# Fitting a nanobody to a Prevotella DUF5675 protein

How can one binder satisfy aromatic rings that favor burial and, right beside them, amides and charges that need polar partners? That is the problem posed by this loop-rich site on a DUF5675 domain-containing protein from Prevotella.

Target sequence: MTKIILKRIAKKKDYTIGCLYVDSNFVCNTLEDTDRGLKDTDNVLYVKAHKIFGKTAIPVGTYKIELTYSPKFKRVLPLLTNVKGFSGIRIHQGNFPTDTDGCILVGMNTFKGGVFRSEEKLNKLMELLKDKKDIEIEIK

Starting nanobody (VHH): EVQLVESGGGLVQTGDSLRLSCAASGSLSSNYSMAWFRQAPGKQRELVARVKSDGSTTYADFAKVRFTISRDTAKQTVYLQMSSLRPEDTAVYYCAVEDSYKFYWGQGTQVTVSS

Computed backbone of the complex, before any changes:
């Protein structure tokens, strides 16, 4: 079991900054849309009623990750499964919250409201995951 | 390879307007975006405004009413029209190009707003 921890450390009006760890080792920062207090224990209708499309971070909780090919990004990327009220949630490259519709962006939070070095950090993450069969992410 | 040159900064009074410009040299993809960031002394650099290749724009809350970003794609140039300037707008303003999720930065131009 390879365990990813996403610790959300700053929750702002239009974005959320986190720290991402793989097996307790810090890897990078994350950038998500607004954290609206959703939990994976919430009813799916509640999640759908309280999200704003393209502007809502996924519920806190634990998700399995599958490494699957993304036609949009033309590469293999992590896909979070069974995310209530959301579909197609991946970890991928991007610098601003407007670069995603609820996905998790990776990079370094060296400026307010975004991340830099996104592709570099994504490649580092993928090297850590590429040969793993059981991958799980806990978002808290 | 990609180089950015900002211009238009200076010392102005509260309520004044300034127009910043930034030209990018070098080869960029068809999908690059341009942006203005600012950094006040002792503070983290922050996005002011961004314009994507399709013309769509994003503004920080402090900029939504008073600032306008625009681009001239033929010249690889971005502009920031700043109106109703306040002392808290005092900062070094940086031009940025994002191409394939990589950033290129200008050297910055100082904007100082006196009371």
């Amino acid at each position: 079991m390879t365990k990813i921890i996403l610790k959300r450390i700053a929750k702002k009006k239009d974005y959320t900054i986190g720290c991402l760890y793989v097996d307790s080792n810090f890897v990078c920062n994350t950038l998500e849309d607004t954290d609206r207090g959703l939990k994976d224990t919430d009813n799916v209708l509640y999640v759908k009623a309280h999200k704003i499309f393209g502007k809502t971070a996924i519920p806190v909780g634990t998700y399995k990750i599958e490494l699957t090919y993304s036609p949009k990004f033309k590469r293999v990327l992590p896909l979070l499964t069974n995310v209530k009220g959301f579909s197609g949630i991946r970890i991928h490259q991007g610098n601003f919250p407007t670069d995603t519709d609820g996905c998790i962006l990776v990079g370094m939070n060296t400026f307010k409201g975004g991340v830099f070095r996104s592709e570099e950090k994504l490649n580092k993450l993928m090297e850590l995951l590429k040969d793993k069969k059981d991958i799980e992410i806990e978002i808290k | 390879e990609v180089q950015l040159v900002e211009s238009g900064g200076g010392l102005v009074q509260t309520g004044d307007s300034l127009r910043l410009s930034c030209a990018a040299s070098g080869s960029l993809s068809s999908n690059y975006s341009m942006a203005w960031f600012r950094q006040a002394p002792g503070k983290q650099r922050e996005l002011v405004a961004r314009v994507k290749s399709d013309g769509s724009t994003t503004y920080a809350d402090f900029a939504k009413v008073r600032f306008t970003i625009s681009r001239d794609t033929a010249k690889q140039t971005v502009y920031l029209q700043m109106s109703s300037l306040r002392p808290e707008d005092t900062a070094v303003y940086y031009c940025a190009v994002e191409d394939s999720y990589k950033f290129y930065w200008g050297q910055g131009t100082q904007v100082t707003v006196s009371s």

All structures and binding effects described here are calculated, not measured. Numbering runs sequentially along each chain, and every replacement is in the binder.

Initially, binder framework residues F37, Q44, L47 and W105 lie against a patch formed by target F96, F111, K112 and F116. Binder CDR2 reaches target T98 and D99, while CDR3 meets the target loop from Q93 to F96. This design is the first running best.

## 1. What does Y101L + K102N do in CDR3?

Predicted affinity is lower. Binder Y101 rests against target Q93 and G94, while binder K102 only grazes target E119. The pair removes a ring and a positive charge, but the variant cannot be placed reliably, so its contacts are unknown.

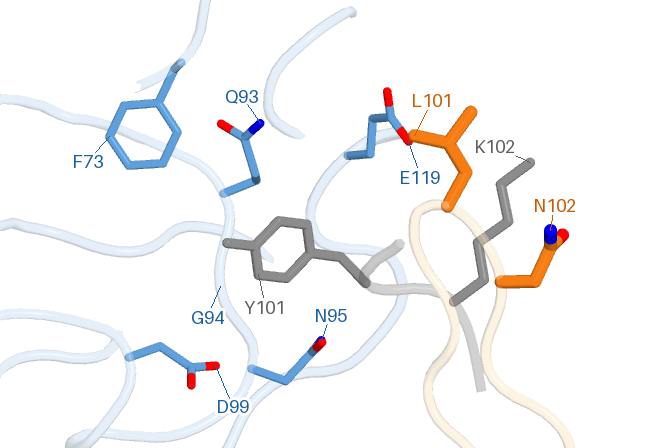
Y101L + K102N overlaid on the earlier pose near target Q93, G94 and E119, with old side chains gray, new ones orange and target residues blue. Here and below, any dashes link polar atoms that lie close in one sampled model; the description keeps to bonds found in a majority of the models.

## 2. How does E98Q + S100N fare in CDR3?

It scores above the start and becomes the running best. Binder E98 holds a negative charge near target D99, whereas neutral Q98 hydrogen-bonds to target D99 and N95. Exchanging repulsion for bonding is a plausible explanation, though the replacements are not separated. Binder N100 has no lasting contact, and binder Y101 now also reaches target F73 and D99.

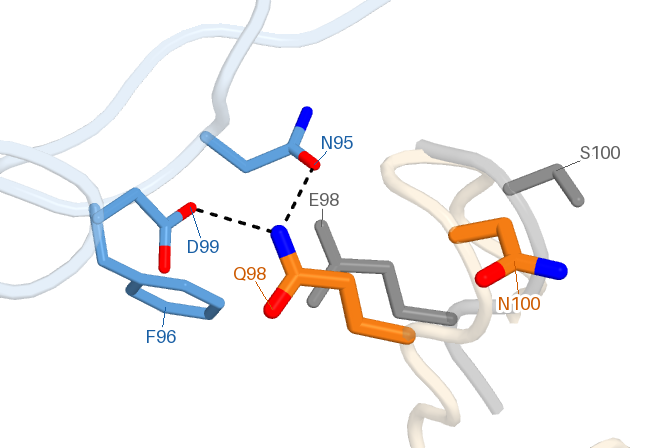
E98Q + S100N with target N95, F96 and D99.

## 3. What does Y101L + K102N do on this background?

It scores far below the running best. The replaced tyrosine now spans target F73, Q93, G94 and D99, so more packing may be at stake, but the variant's position is uncertain.

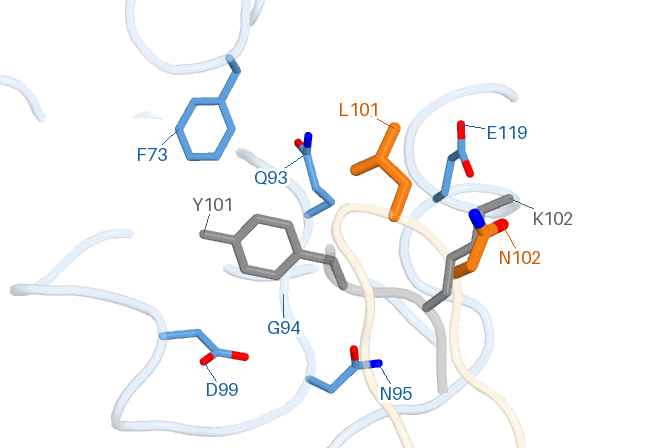
Y101L + K102N with target F73, Q93, G94 and D99.

## 4. What about Y101K + K102D?

The calculation strongly disfavors it. A flexible cation replaces the ring, and the charge near target E119 turns negative. Repulsion is conceivable, but there is no trustworthy model to show it.

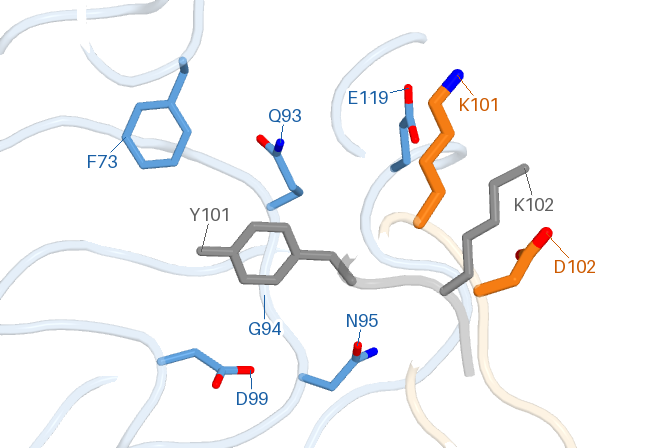
Y101K + K102D with target Q93, D99 and E119.

## 5. What follows from K52L + F103R?

A much weaker binder is expected. Binder K52, in CDR2, only brushes target T98, but binder F103, in CDR3, nestles among target N95, F96, F111 and F116. Arginine may suit those rings poorly, though the new arrangement is unresolved.

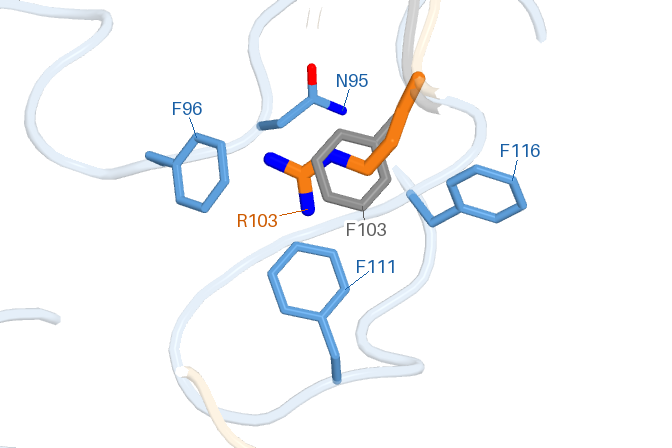
F103R overlaid on the earlier pose, with target F96, F111 and F116.

## 6. How does CDR2 respond to R50W + K52T?

The pair is predicted to be very damaging, and no dependable pose emerges. Binder R50 leans on target F96, hydrogen-bonds to target T98 and forms a salt bridge with target D99. Tryptophan is bulkier and cannot supply that charge.

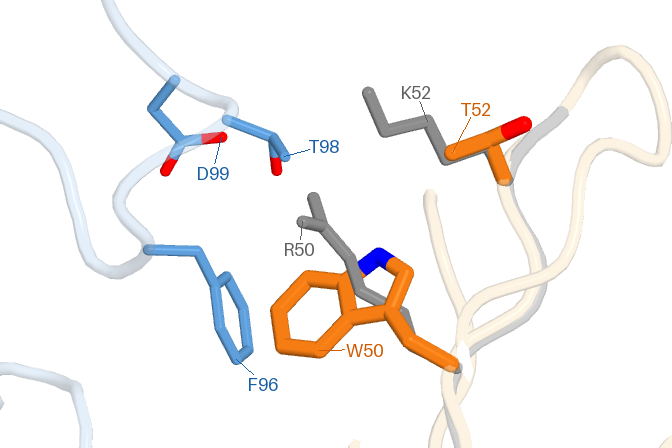
R50W + K52T overlaid on the earlier pose, with target F96, T98 and D99.

## 7. What happens with K52P + Q98E?

It scores below the running best. Glutamate would restore the like charge beside target D99, and proline could constrain the CDR2 backbone. With the docking uncertain, neither can be singled out.

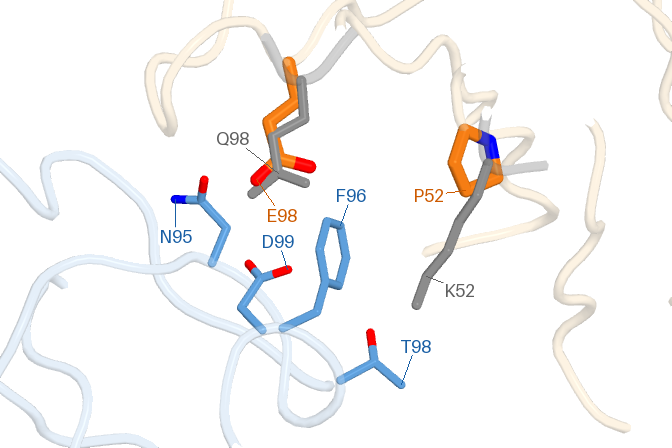
K52P + Q98E with target N95, T98 and D99.

## 8. What is the effect of R50W + Y101N?

Predicted affinity is much lower. The binder gives up both the arginine paired with target D99 and the ring over target Q93 and G94. What replaces those contacts cannot be modelled with confidence.

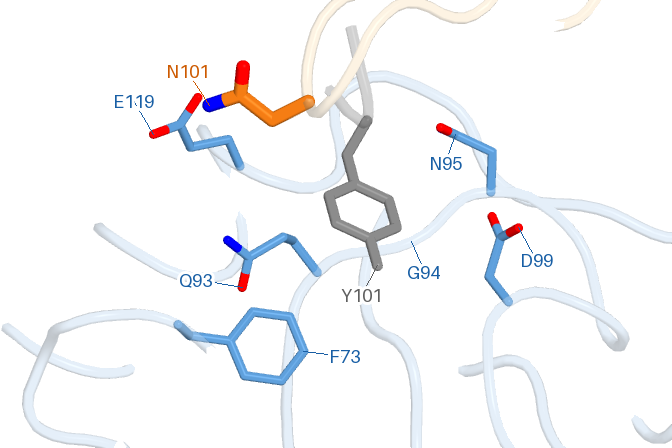
Y101N overlaid on the earlier pose, with target F73, Q93 and G94.

## 9. Where does Y101D + F103L lead?

It scores far below the running best, without a reliable placement. Aspartate at binder position 101 could repel target D99, while leucine keeps position 103 hydrophobic. Their separate effects are unknown here.

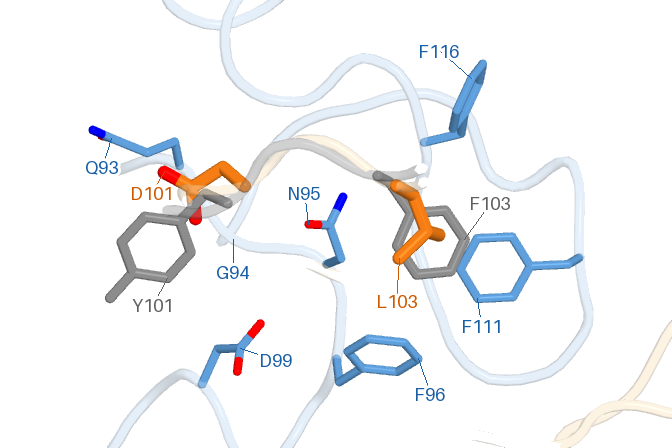
Y101D + F103L with target F96, D99 and F111.

## 10. How does R50W + F103Y compare?

It is strongly disfavored, and its binding geometry is unclear. Tyrosine adds a hydroxyl where binder F103 meets the target's phenylalanines. Every pair containing R50W has fared badly, so the hydroxyl need not be responsible.

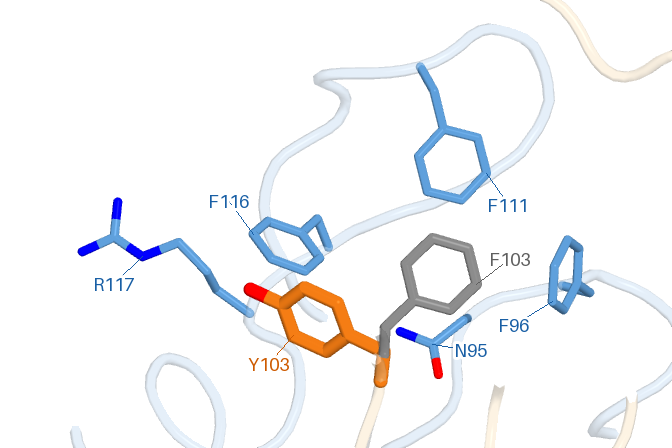
F103Y overlaid on the earlier pose, with target F96, F111 and F116.

## 11. What does K102N + F103L bring?

A much stronger binder is expected, and it becomes the running best. Like the phenylalanine before it, binder L103 touches target N95, F96, F111 and F116. Binder N102 only skims target N95 and E119, and binder Q44 loses a hydrogen bond to the backbone of target N109. Leucine may fit more comfortably, but these contacts do not explain so large a gain.

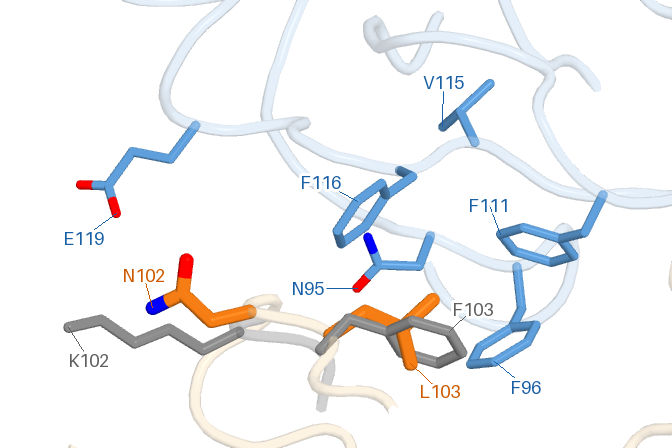
K102N + F103L with target N95, F96, F111 and F116.

## 12. What comes of Y101W + L103R?

Predicted affinity is far lower, and the pose is in doubt. Tryptophan enlarges the ring beside target Q93 and G94, while arginine again brings charge to the target's aromatic cluster. Either could disturb the fit.

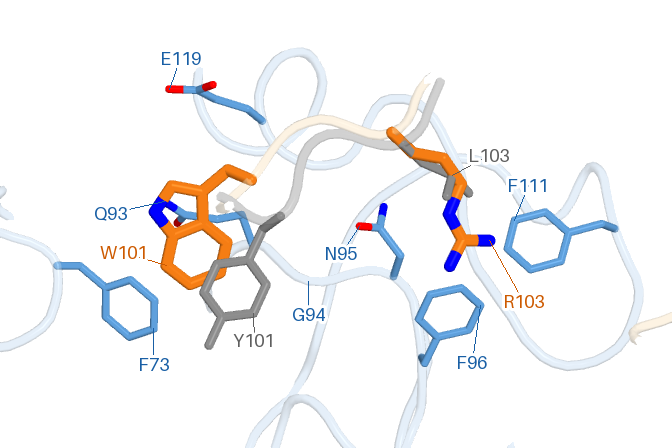
Y101W + L103R overlaid on the earlier pose, with target Q93, F96 and F111.

## 13. How is Y101L + L103Q judged?

The calculation strongly disfavors it and settles on no clear pose. Besides removing the tyrosine ring, the pair substitutes a polar amide for the leucine against target F96, F111 and F116, where burial could be costly.

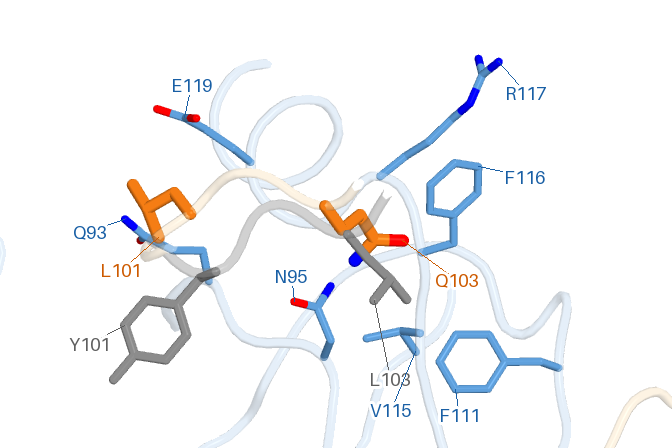
Y101L + L103Q overlaid on the earlier pose, with target Q93, F111 and F116.

## 14. What changes with Q98D + L103I?

The pair is predicted to be highly damaging. Aspartate cannot donate hydrogen bonds as binder Q98 does and may repel target D99. Isoleucine branches closer to the backbone than leucine, which could alter packing. No credible pose is available to check either idea.

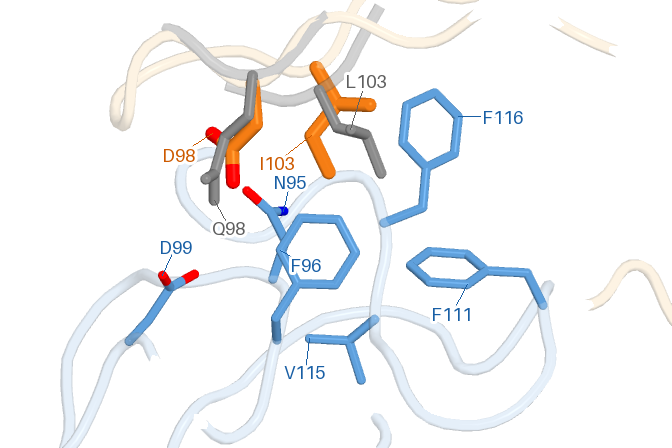
Q98D + L103I overlaid on the earlier pose, with target N95, F96 and D99.

## 15. What does D54S + Y101L do?

It is predicted to be advantageous and becomes the running best. Binder L101 loses the tyrosine's contact with target F73 but stays against target Q93, G94 and D99. Its backbone now hydrogen-bonds to target Q93, and binder N102 bonds to Q93 too. Binder position 54, in CDR2, makes no persistent contact before or after.

This design differs from the trial 3 variant only by F103L and D54S, so the value of binder L101 appears to depend on its background.

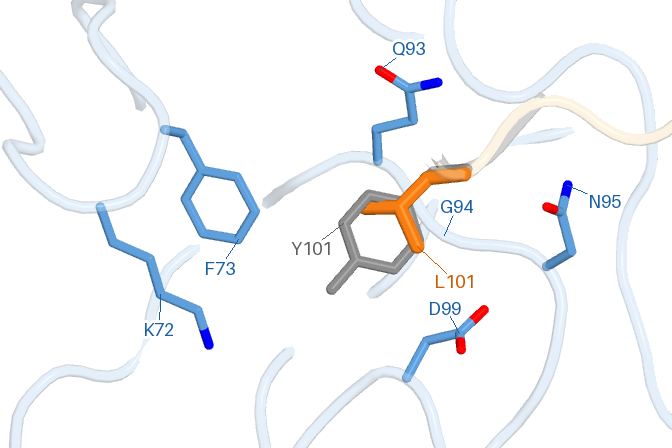
Y101L with target F73, Q93, G94 and D99.

## 16. How does L101H + N102T fare?

It scores far below the running best. Binder H101 still touches target Q93 and G94 but leaves target D99, and binder T102 only grazes target N95 and E119. Both positions lose their hydrogen bonds to target Q93. That loss may outweigh the salt bridge gained from binder E46 to target K112 and the hydrogen bond from binder R50 to target T98.

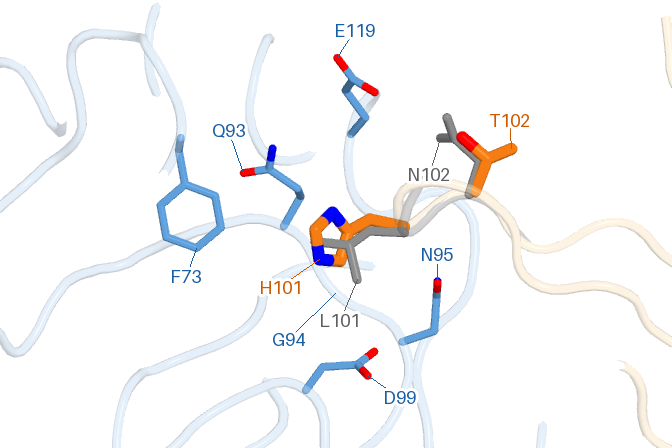
L101H + N102T with target Q93, G94 and D99.

## 17. What results from L101F + L103I?

A far weaker binder is expected. Binder positions 101 and 102 again lose their hydrogen bonds to target Q93. Binder F101 misses target D99, I103 misses target F96, and W105 leaves target F116. Binder R50 and K52 gain polar contacts around target T98 and D99, apparently too little to compensate.

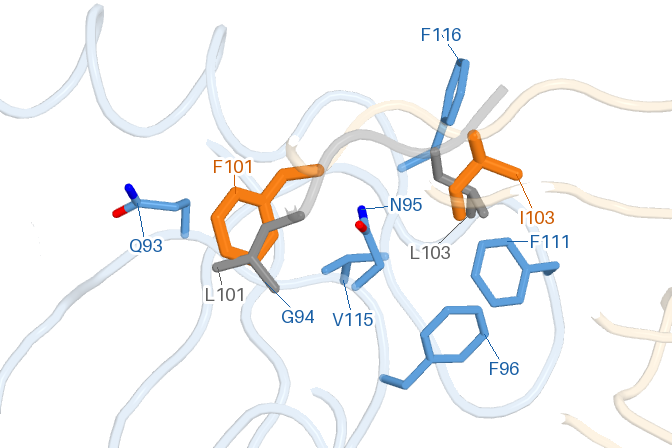
L101F + L103I with target Q93, F96, F111 and F116.

## What this target asks of a binder

The overall best comes from trial 15 and carries D54S + E98Q + S100N + Y101L + K102N + F103L. It scores far above the start, and its interface is modelled with confidence.

Final sequence: EVQLVESGGGLVQTGDSLRLSCAASGSLSSNYSMAWFRQAPGKQRELVARVKSSGSTTYADFAKVRFTISRDTAKQTVYLQMSSLRPEDTAVYYCAVQDNLNLYWGQGTQVTVSS

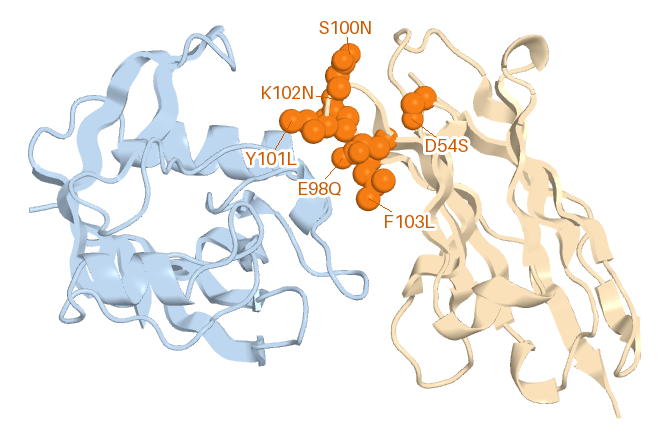
The final complex, with the target pale blue, the binder pale orange and side chains that differ from the start as orange spheres.

The predictions favor hydrophobic cover for target F96, F111 and F116, supplied by binder F37, L103 and W105. Binder R50 also rests on target F96, and binder residues 44 to 46 hold target K112, partly through a backbone hydrogen bond. Along the polar edge, they favor neutral hydrogen-bonding groups: binder Q98 for target N95 and D99, and binder N102 with the L101 backbone for target Q93. Leucine at 101 is favored only alongside binder S54 and L103.

The calculation disfavors pairs that put an acid at binder position 98 or 101, tryptophan at 50, or a polar residue or isoleucine at 103. Once the bonds to target Q93 are in place, it also disfavors pairs returning a ring to 101. Because all replacements come in pairs, these preferences describe combinations more securely than single residues.